The target was a PilZ domain-containing protein from Paenibacillus, possibly a single domain of it. Its site combined exposed strands, a helix near the C-terminus and loops bearing both acidic and basic side chains.

Target sequence: MSVNNKRSFFRVEFQHPLCAELKIIDYEVIDPESKIVKAALVNLSAGGARFYTASPLPEEDHLLVELKFTAMGKEYKPVGTIARSILPEEGHYEYSAQFSLDETDTAALTGMLNQMSVKLRKTPVLTGCSFCTDEDLIGFKPL

The binder was a nanobody, which began as: QVQLVESGGGLVQPGRSLRLSCAASGYTIRNANVAWYRQAPGKQRELVASIIFRQYTVYADSVKGRFTISRDNGKNTVYLQMNSLKPEDTAVYYCNVGNNKYWGQGTQVTVSS

Predicted structure:
Amino acid sequence: MSVNNKRSFFRVEFQHPLCAELKIIDYEVIDPESKIVKAALVNLSAGGARFYTASPLPEEDHLLVELKFTAMGKEYKPVGTIARSILPEEGHYEYSAQFSLDETDTAALTGMLNQMSVKLRKTPVLTGCSFCTDEDLIGFKPL
Amino acid sequence: QVQLVESGGGLVQPGRSLRLSCAASGYTIRNANVAWYRQAPGKQRELVASIIFRQYTVYADSVKGRFTISRDNGKNTVYLQMNSLKPEDTAVYYCNVGNNKYWGQGTQVTVSS
């Protein structure tokens, strides 16, 4: 994380996680079903996201992923690389992804996040966004 | 080596409150998923409340607005504040940490006139 970089992108911290579909783009993955996992986004910017998964991602340098989510009625699919992984003892996993967006996509995502942040001041969830349901969140806790 | 000790259960009248505690030893709860489950006689164990991803709470529909899960990382303890108790809340309550890895022995809560 570039915590001291004032040129970092505008970042939204979610009070309620935004659910995304994480697709592993690197086809060296042996099991195709392991290429797609659910991710709970806890923050998001045009430069990246921090999120949790219930299952570990492959431990590969520069793992390429796509994060698909819906926000304010539109689907977003930024592509990036896993920049950090944390394997906590509780059996769920925290990651950061660093997005590689061109200027058009950067502006679009930043503009959406600015609009979203204004609306999120009034409510922790919004219609037209893929915020995790309670059922989604329970699914991150194995039986 | 890991122990979870629940306390705070008892017999109470409907509408009253109880606070359950779960003291953990041999396992640090700071970054763990933590939960309370309950089981009534003859029924399957059900999730009551959980804290996941360090900070996000999830509640069963039957307890939303009445129960609050919390933890104190300094005391390595999980709590369940149970308000407006109903007879249907009668059950043994179990503390759980580590995604169902470690369980306490349970504490009885009985809500009866």
């Amino acid at each position: 994380m570039s915590v001291n970089n004032k040129r970092s992108f505008f970042r939204v911290e979610f009070q309620h996680p935004l659910c995304a579909e994480l697709k592993i783009i690197d086809y060296e993955v042996i099991d195709p079903e392991s290429k797609i996992v659910k991710a709970a986004l806890v923050n998001l910017s045009a430069g990246g996201a921090r999120f949790y998964t219930a299952s570990p991602l492959p431990e590969e340098d520069h793992l390429l992923v796509e994060l698909k989510f819906t926000a304010m009625g539109k689907e977003y699919k930024p592509v990036g690389t896993i920049a950090r992984s944390i394997l906590p003892e509780e059996g769920h996993y925290e990651y950061s992804a660093q997005f590689s967006l061109d200027e058009t996509d950067t502006a679009a995502l930043t503009g959406m996040l600015n609009q979203m942040s204004v609306k999120l001041r009034k409510t922790p969830v919004l219609t037209g966004c893929s915020f995790c349901t309670d059922e989604d969140l329970i699914g991150f806790k194995p039986l | 080596q890991v122990q979870l000790v629940e306390s705070g259960g008892g017999l109470v009248q409907p509408g009253r409150s109880l606070r359950l505690s779960c003291a953990a030893s041999g396992y640090t709860i700071r970054n763990a998923n933590v939960a309370w489950y309950r089981q009534a006689p003859g029924k399957q164990r059900e999730l009551v409340a959980s804290i996941i991803f360090r900070q996000y709470t999830v509640y069963a529909d039957s307890v939303k607005g009445r129960f609050t899960i919390s933890r104190d990382n300094g005391k390595n303890t999980v709590y369940l504040q149970m308000n407006s108790l109903k007879p249907e809340d009668t059950a043994v309550y179990y503390c759980n940490v580590g995604n169902n890895k470690y369980w306490g022995q349970g504490t009885q809560v009985t809500v009866s006139s």

Residues are numbered sequentially along each chain, not by an antibody convention. All structures and outcomes were computed rather than measured, so every statement about binding is a prediction. Each candidate was made from, and compared with, the best design so far, called the parent sequence.

The first candidate combined T28N in CDR1 with R54P in CDR2. T28 had no steady contact, while R54 hydrogen-bonded to target Y52 and formed a salt bridge with target E94, despite lying near the target's positive R50. The modelled interface deteriorated, and the nanobody could not be placed reliably. Proline offers neither interaction and may also have distorted the loop.

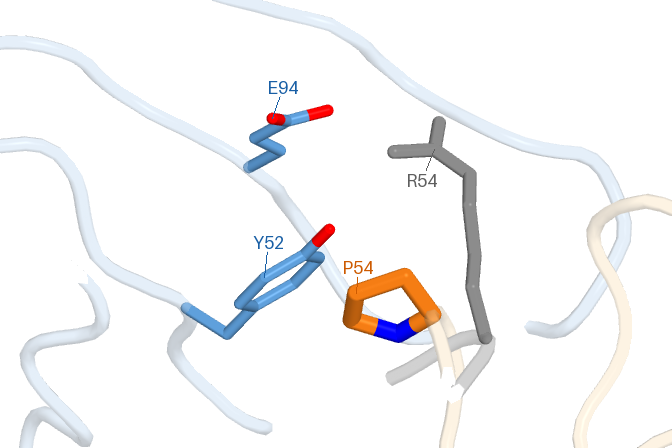
R54P is overlaid on the parent's pose near target Y52 and E94, with the old side chain gray, the new one orange and target residues blue. Dashes in these pictures mark polar contacts in a single prediction; the text counts only contacts that most of the models share.

Next came S50D and Y56M, both in CDR2. S50 only grazed target K141, whereas Y56 lay against target H16, P17 and V42 and hydrogen-bonded to the backbone of target F14. By the model, this candidate was less likely to bind. Its position was uncertain, but flexible methionine may have been a poor substitute for a flat ring.

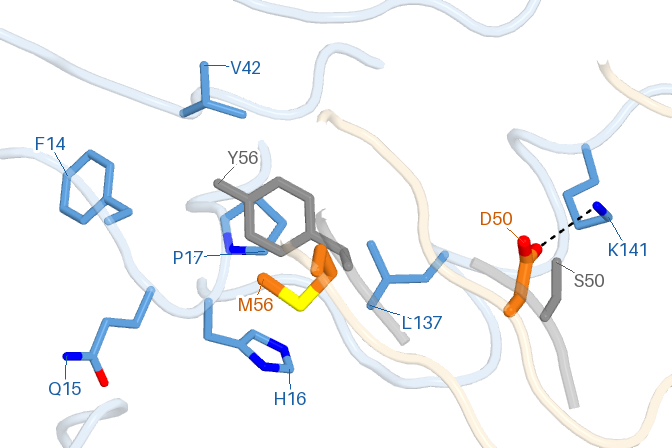
Y56M and S50D are shown with target F14, H16, P17, V42 and K141.

Y27F and Y56R altered a CDR1 tyrosine that brushed target E90 and, again, the ring beside target P17 and V42. The modelled interface worsened, leaving no dependable contacts to read. Arginine probably suited that largely nonpolar patch poorly.

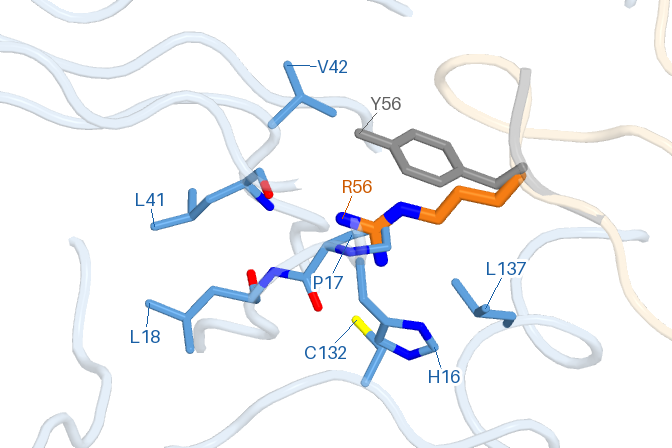
Y56R is overlaid on the parent's pose among target H16, P17, V42 and L137.

Another candidate changed the same ring by Y56F and added N100D in CDR3, where N100 had hydrogen-bonded to the backbone of target P142 and L143. Predicted binding was about the same, and the parent sequence stayed. F56 rested against target P17, V42 and Y52, while D100 formed a salt bridge with target K141. The ring seemed to matter more than its hydroxyl, although the new bridge could have masked a loss.

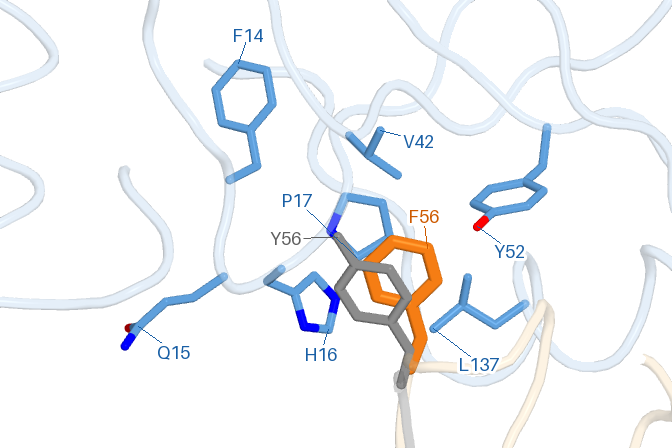
Y56F is shown with target F14, P17, V42 and Y52.

I52P replaced a CDR2 side chain resting on target L137, and G98R replaced a CDR3 glycine just within reach of target E90. The pair made binding less likely in the model, and no trustworthy arrangement emerged. Proline may have bent CDR2 out of shape, though this candidate could not separate the two changes.

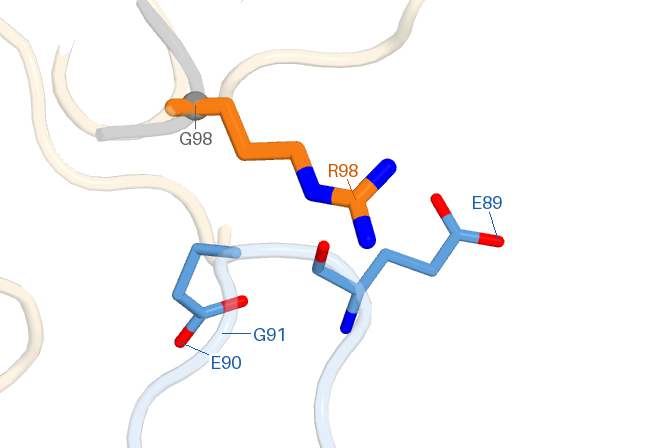
G98R is overlaid on the parent's pose beside target E89, E90 and G91.

A32R was then paired with F53Y. A32 in CDR1 scarcely met target E90, while F53 in CDR2 sat among target A40, Y52, H92 and F140. The modelled interface deteriorated, with no settled placement. A hydroxyl might have been costly to bury in that pocket, or arginine too bulky at position 32.

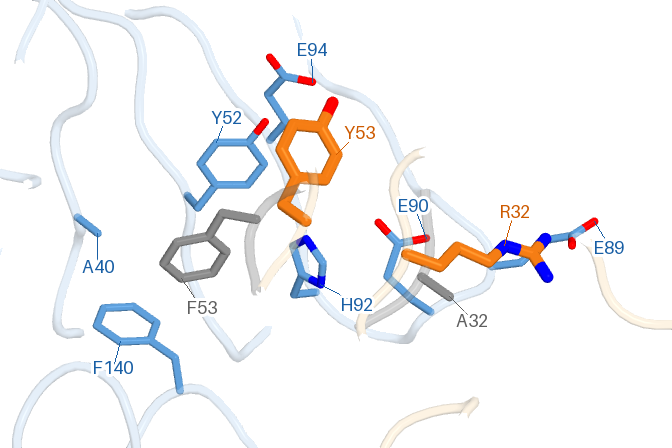
F53Y and A32R are overlaid on the parent's pose near target A40, Y52, E90, H92 and F140.

A32R was also tried with R54V, altering the alanine near target E90 and the arginine that engaged target Y52 and E94. This candidate was less likely to bind, by the model, and could not be positioned with confidence. Losing the polar contacts of R54 was a plausible cause, but A32R remained a suspect too.

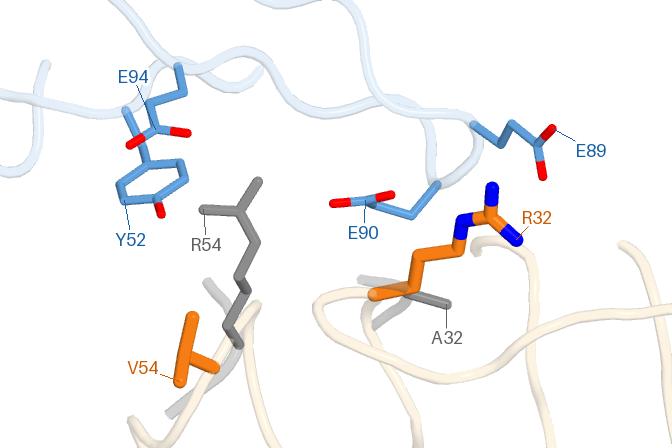
R54V and A32R are overlaid on the parent's pose near target Y52, E89, E90 and E94.

N31Y enlarged a CDR1 residue that lightly touched target E90 and H92, while Y56L replaced the ring on target H16, P17 and V42. The modelled interface declined, and its geometry was unresolved. Taken with methionine, arginine and phenylalanine, leucine suggested that position 56 needed aromatic shape as well as hydrophobicity, although each came with a second change.

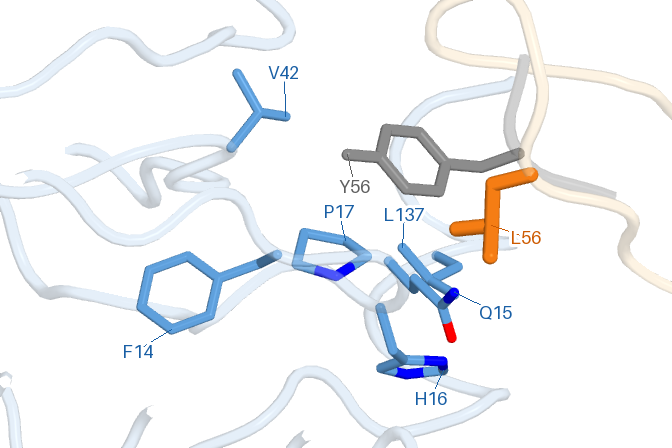
Y56L is shown with target H16, P17, V42 and L137.

A32V and V58I added a little bulk to the alanine near target E90 and to a CDR2 valine lying on target L137 and I138. The modelled interface held roughly level, so neither was kept. V32 now pressed against target E90, and I58 retained both helix contacts. Binder F53 gained target P17 and binder Y56 gained target Q15, but framework L47 lost target I138, so the shifts may have cancelled.

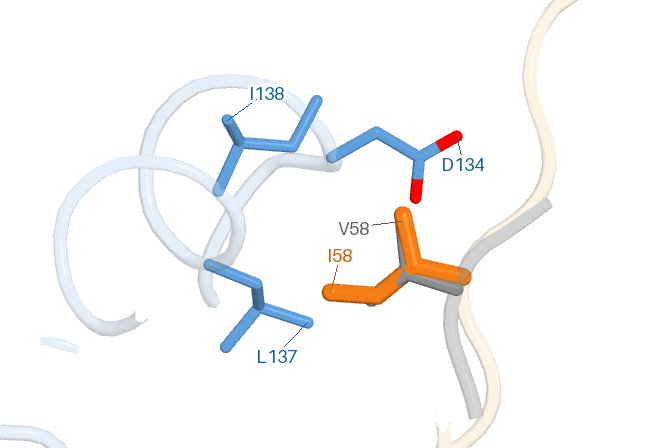
V58I is shown with target D134, L137 and I138.

The next candidate carried N33D in CDR1 and N99Y in CDR3. N33 had hydrogen-bonded to target H92, and N99 had leaned on target P142. The modelled interface improved, and this became the parent sequence. D33 kept the hydrogen bond and added a salt bridge with target K141. Y99 spread over target G91, H92 and P142 and hydrogen-bonded to the backbone of target A54. Charge pairing, broader packing or both could have produced the gain.

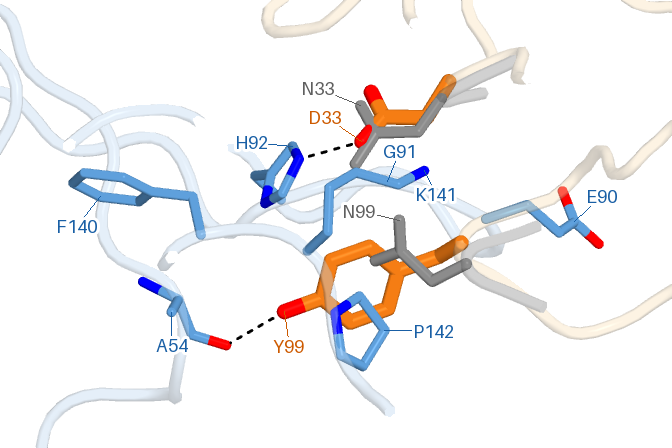
N99Y and N33D are shown with target A54, G91, H92, K141 and P142.

D33I and F53W then altered the aspartate bridging target H92 and K141 and the ring enclosed by target A40, Y52, H92 and F140. Binding became far less likely, by the model, with no reliable complex to inspect. Isoleucine could make neither polar interaction, and tryptophan may have overfilled the pocket.

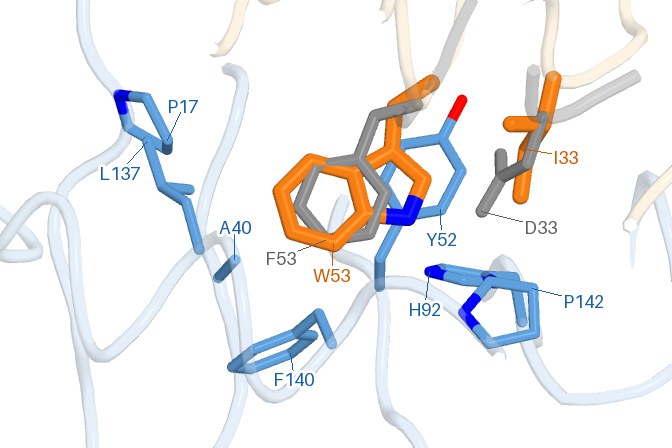
F53W and D33I are shown with target A40, Y52, H92 and F140.

S50D returned, this time with T57P in CDR2. S50 had only skimmed target K141, and T57 had no steady partner. The modelled interface improved, and both changes entered the parent sequence. D50 formed a salt bridge with target K141, while P57 made no lasting contact but may have stiffened the loop. Binder V58 also gained target D134, although CDR3 lost hydrogen bonds to the backbone of target A54 and P142. In hindsight, Y56M was the likelier culprit in the earlier pairing, though the parent had differed.

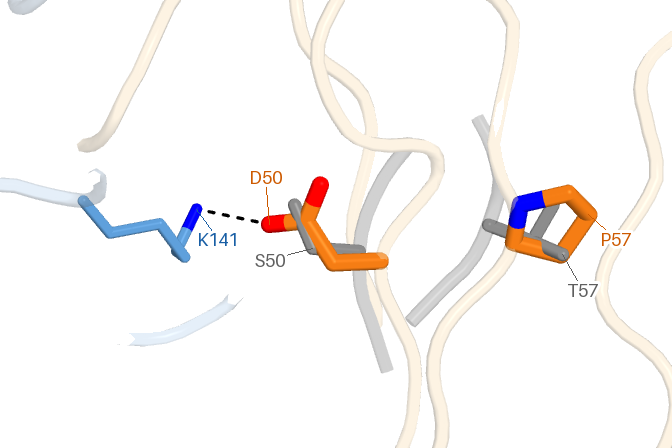
S50D and T57P are shown with target K141.

G98R was revisited with Y99N, a return to the starting residue. G98 hardly touched target E90. By then Y99 covered target E90, G91, H92, K141 and P142 and hydrogen-bonded to the backbone of target F140 and K141. The model judged this candidate more likely to bind, and it became the parent sequence. R98 lay along target E89 and E90, forming salt bridges with both, while N99 hydrogen-bonded to target H92 and K141 and still touched P142. Matching the acidic loop with a positive charge probably helped, though the smaller neighbor may have contributed. This also cast suspicion back on I52P, the previous partner of G98R.

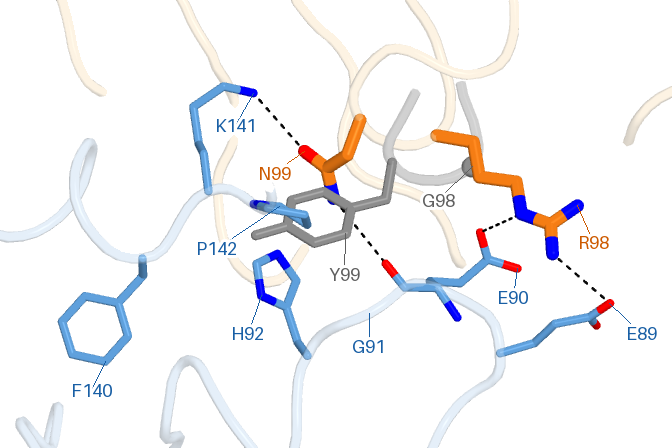
Y99N and G98R are shown with target E89, E90, H92, K141 and P142.

I52L and R54K followed in CDR2. Binder I52 now nestled against target H92, L137 and F140, and R54 hydrogen-bonded to target Y52. The modelled interface deteriorated. L52 kept only target L137, K54 had no steady contact, and binder V58 and Y59 lost target D134, although binder Y56 regained its bond to the target F14 backbone. Isoleucine's branching or arginine's reach apparently mattered beyond hydrophobicity and charge alone.

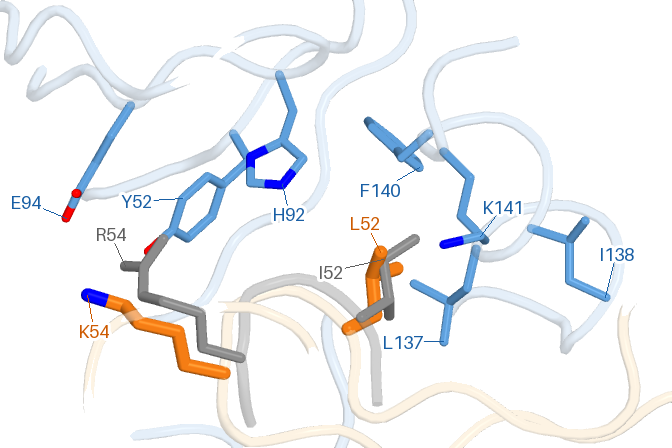
I52L and R54K are shown with target Y52, H92, L137 and F140.

V58Y and Y59A changed the stretch facing the target helix. V58 had touched target D134, L137 and I138, and the backbone of Y59 had hydrogen-bonded to target D134. This candidate was much less likely to bind, by the model, and its placement was unclear. Since alanine can still make a backbone bond, crowding by Y58 was the simpler explanation, though the Y59 ring may have supported the nanobody's own fold.

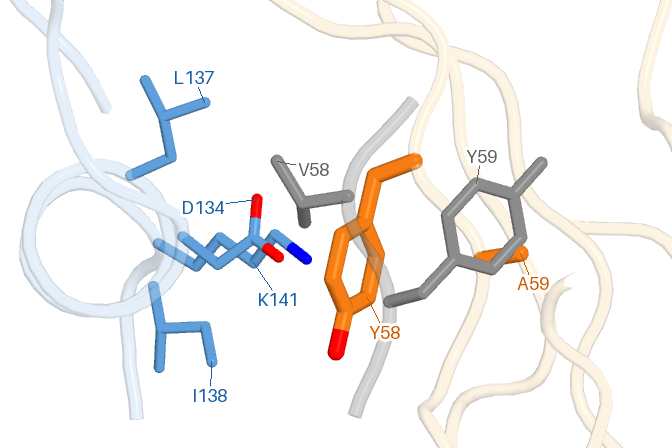
V58Y and Y59A are shown with target D134, L137, I138 and K141.

F53M and R54V replaced the ring amid target A40, Y52, H92 and F140 and the arginine bonded to target Y52. The modelled interface deteriorated sharply. M53 reached only target A40 and Y52, and V54 merely grazed target H92. Binder I52 shifted from target F140 toward I138 and K141, while binder L47 and Y59 lost their helix contacts. A less well filled pocket and a missing hydrogen bond may together have unsettled the surrounding interface.

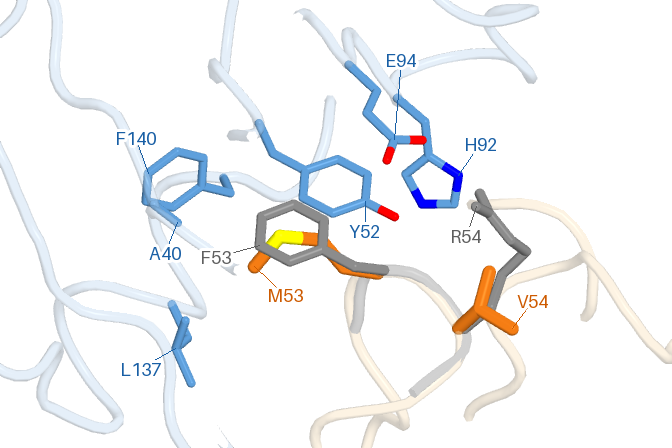
F53M and R54V are shown with target A40, Y52, H92 and F140.

The best design overall came from the G98R and Y99N candidate. It differed from the start by N33D, S50D, T57P and G98R, and its modelled interface was far better and confidently predicted.

Final sequence: QVQLVESGGGLVQPGRSLRLSCAASGYTIRNADVAWYRQAPGKQRELVADIIFRQYPVYADSVKGRFTISRDNGKNTVYLQMNSLKPEDTAVYYCNVRNNKYWGQGTQVTVSS

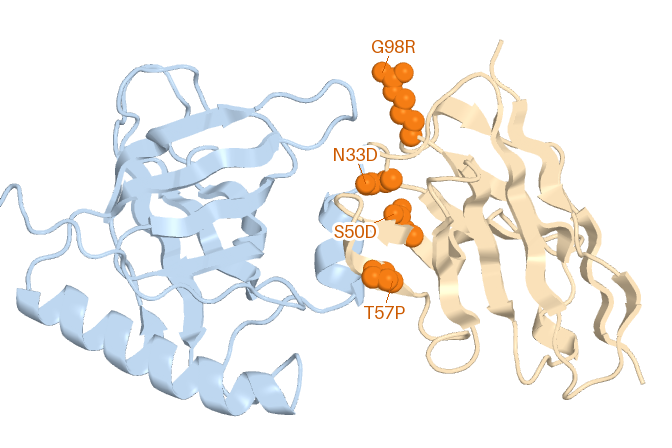
The whole final complex shows the target in pale blue and the binder in pale orange, with side chains that differ from the start as orange spheres.

For this target, the predictions favored a closely fitted CDR2 core. Binder F53 filled the pocket formed by target A40, Y52, H92 and F140, and an aromatic ring at binder position 56 covered target P17 and V42. Isoleucine at binder position 52 and valine or isoleucine at 58 met the target helix, while binder R54 hydrogen-bonded to target Y52.

Around that core, they favored complementary polar groups: binder D33 and N99 near target H92, binder D50 against target K141, binder R98 against target E89 and E90, and the unvaried framework K64 against target D134. Because changes came in pairs, individual preferences remained inferences. The pattern argued against proline at binder positions 52 or 54, arginine at 32, a bulky ring at 58, a nonaromatic residue at 56, and replacing F53 or R54, even with close chemical relatives.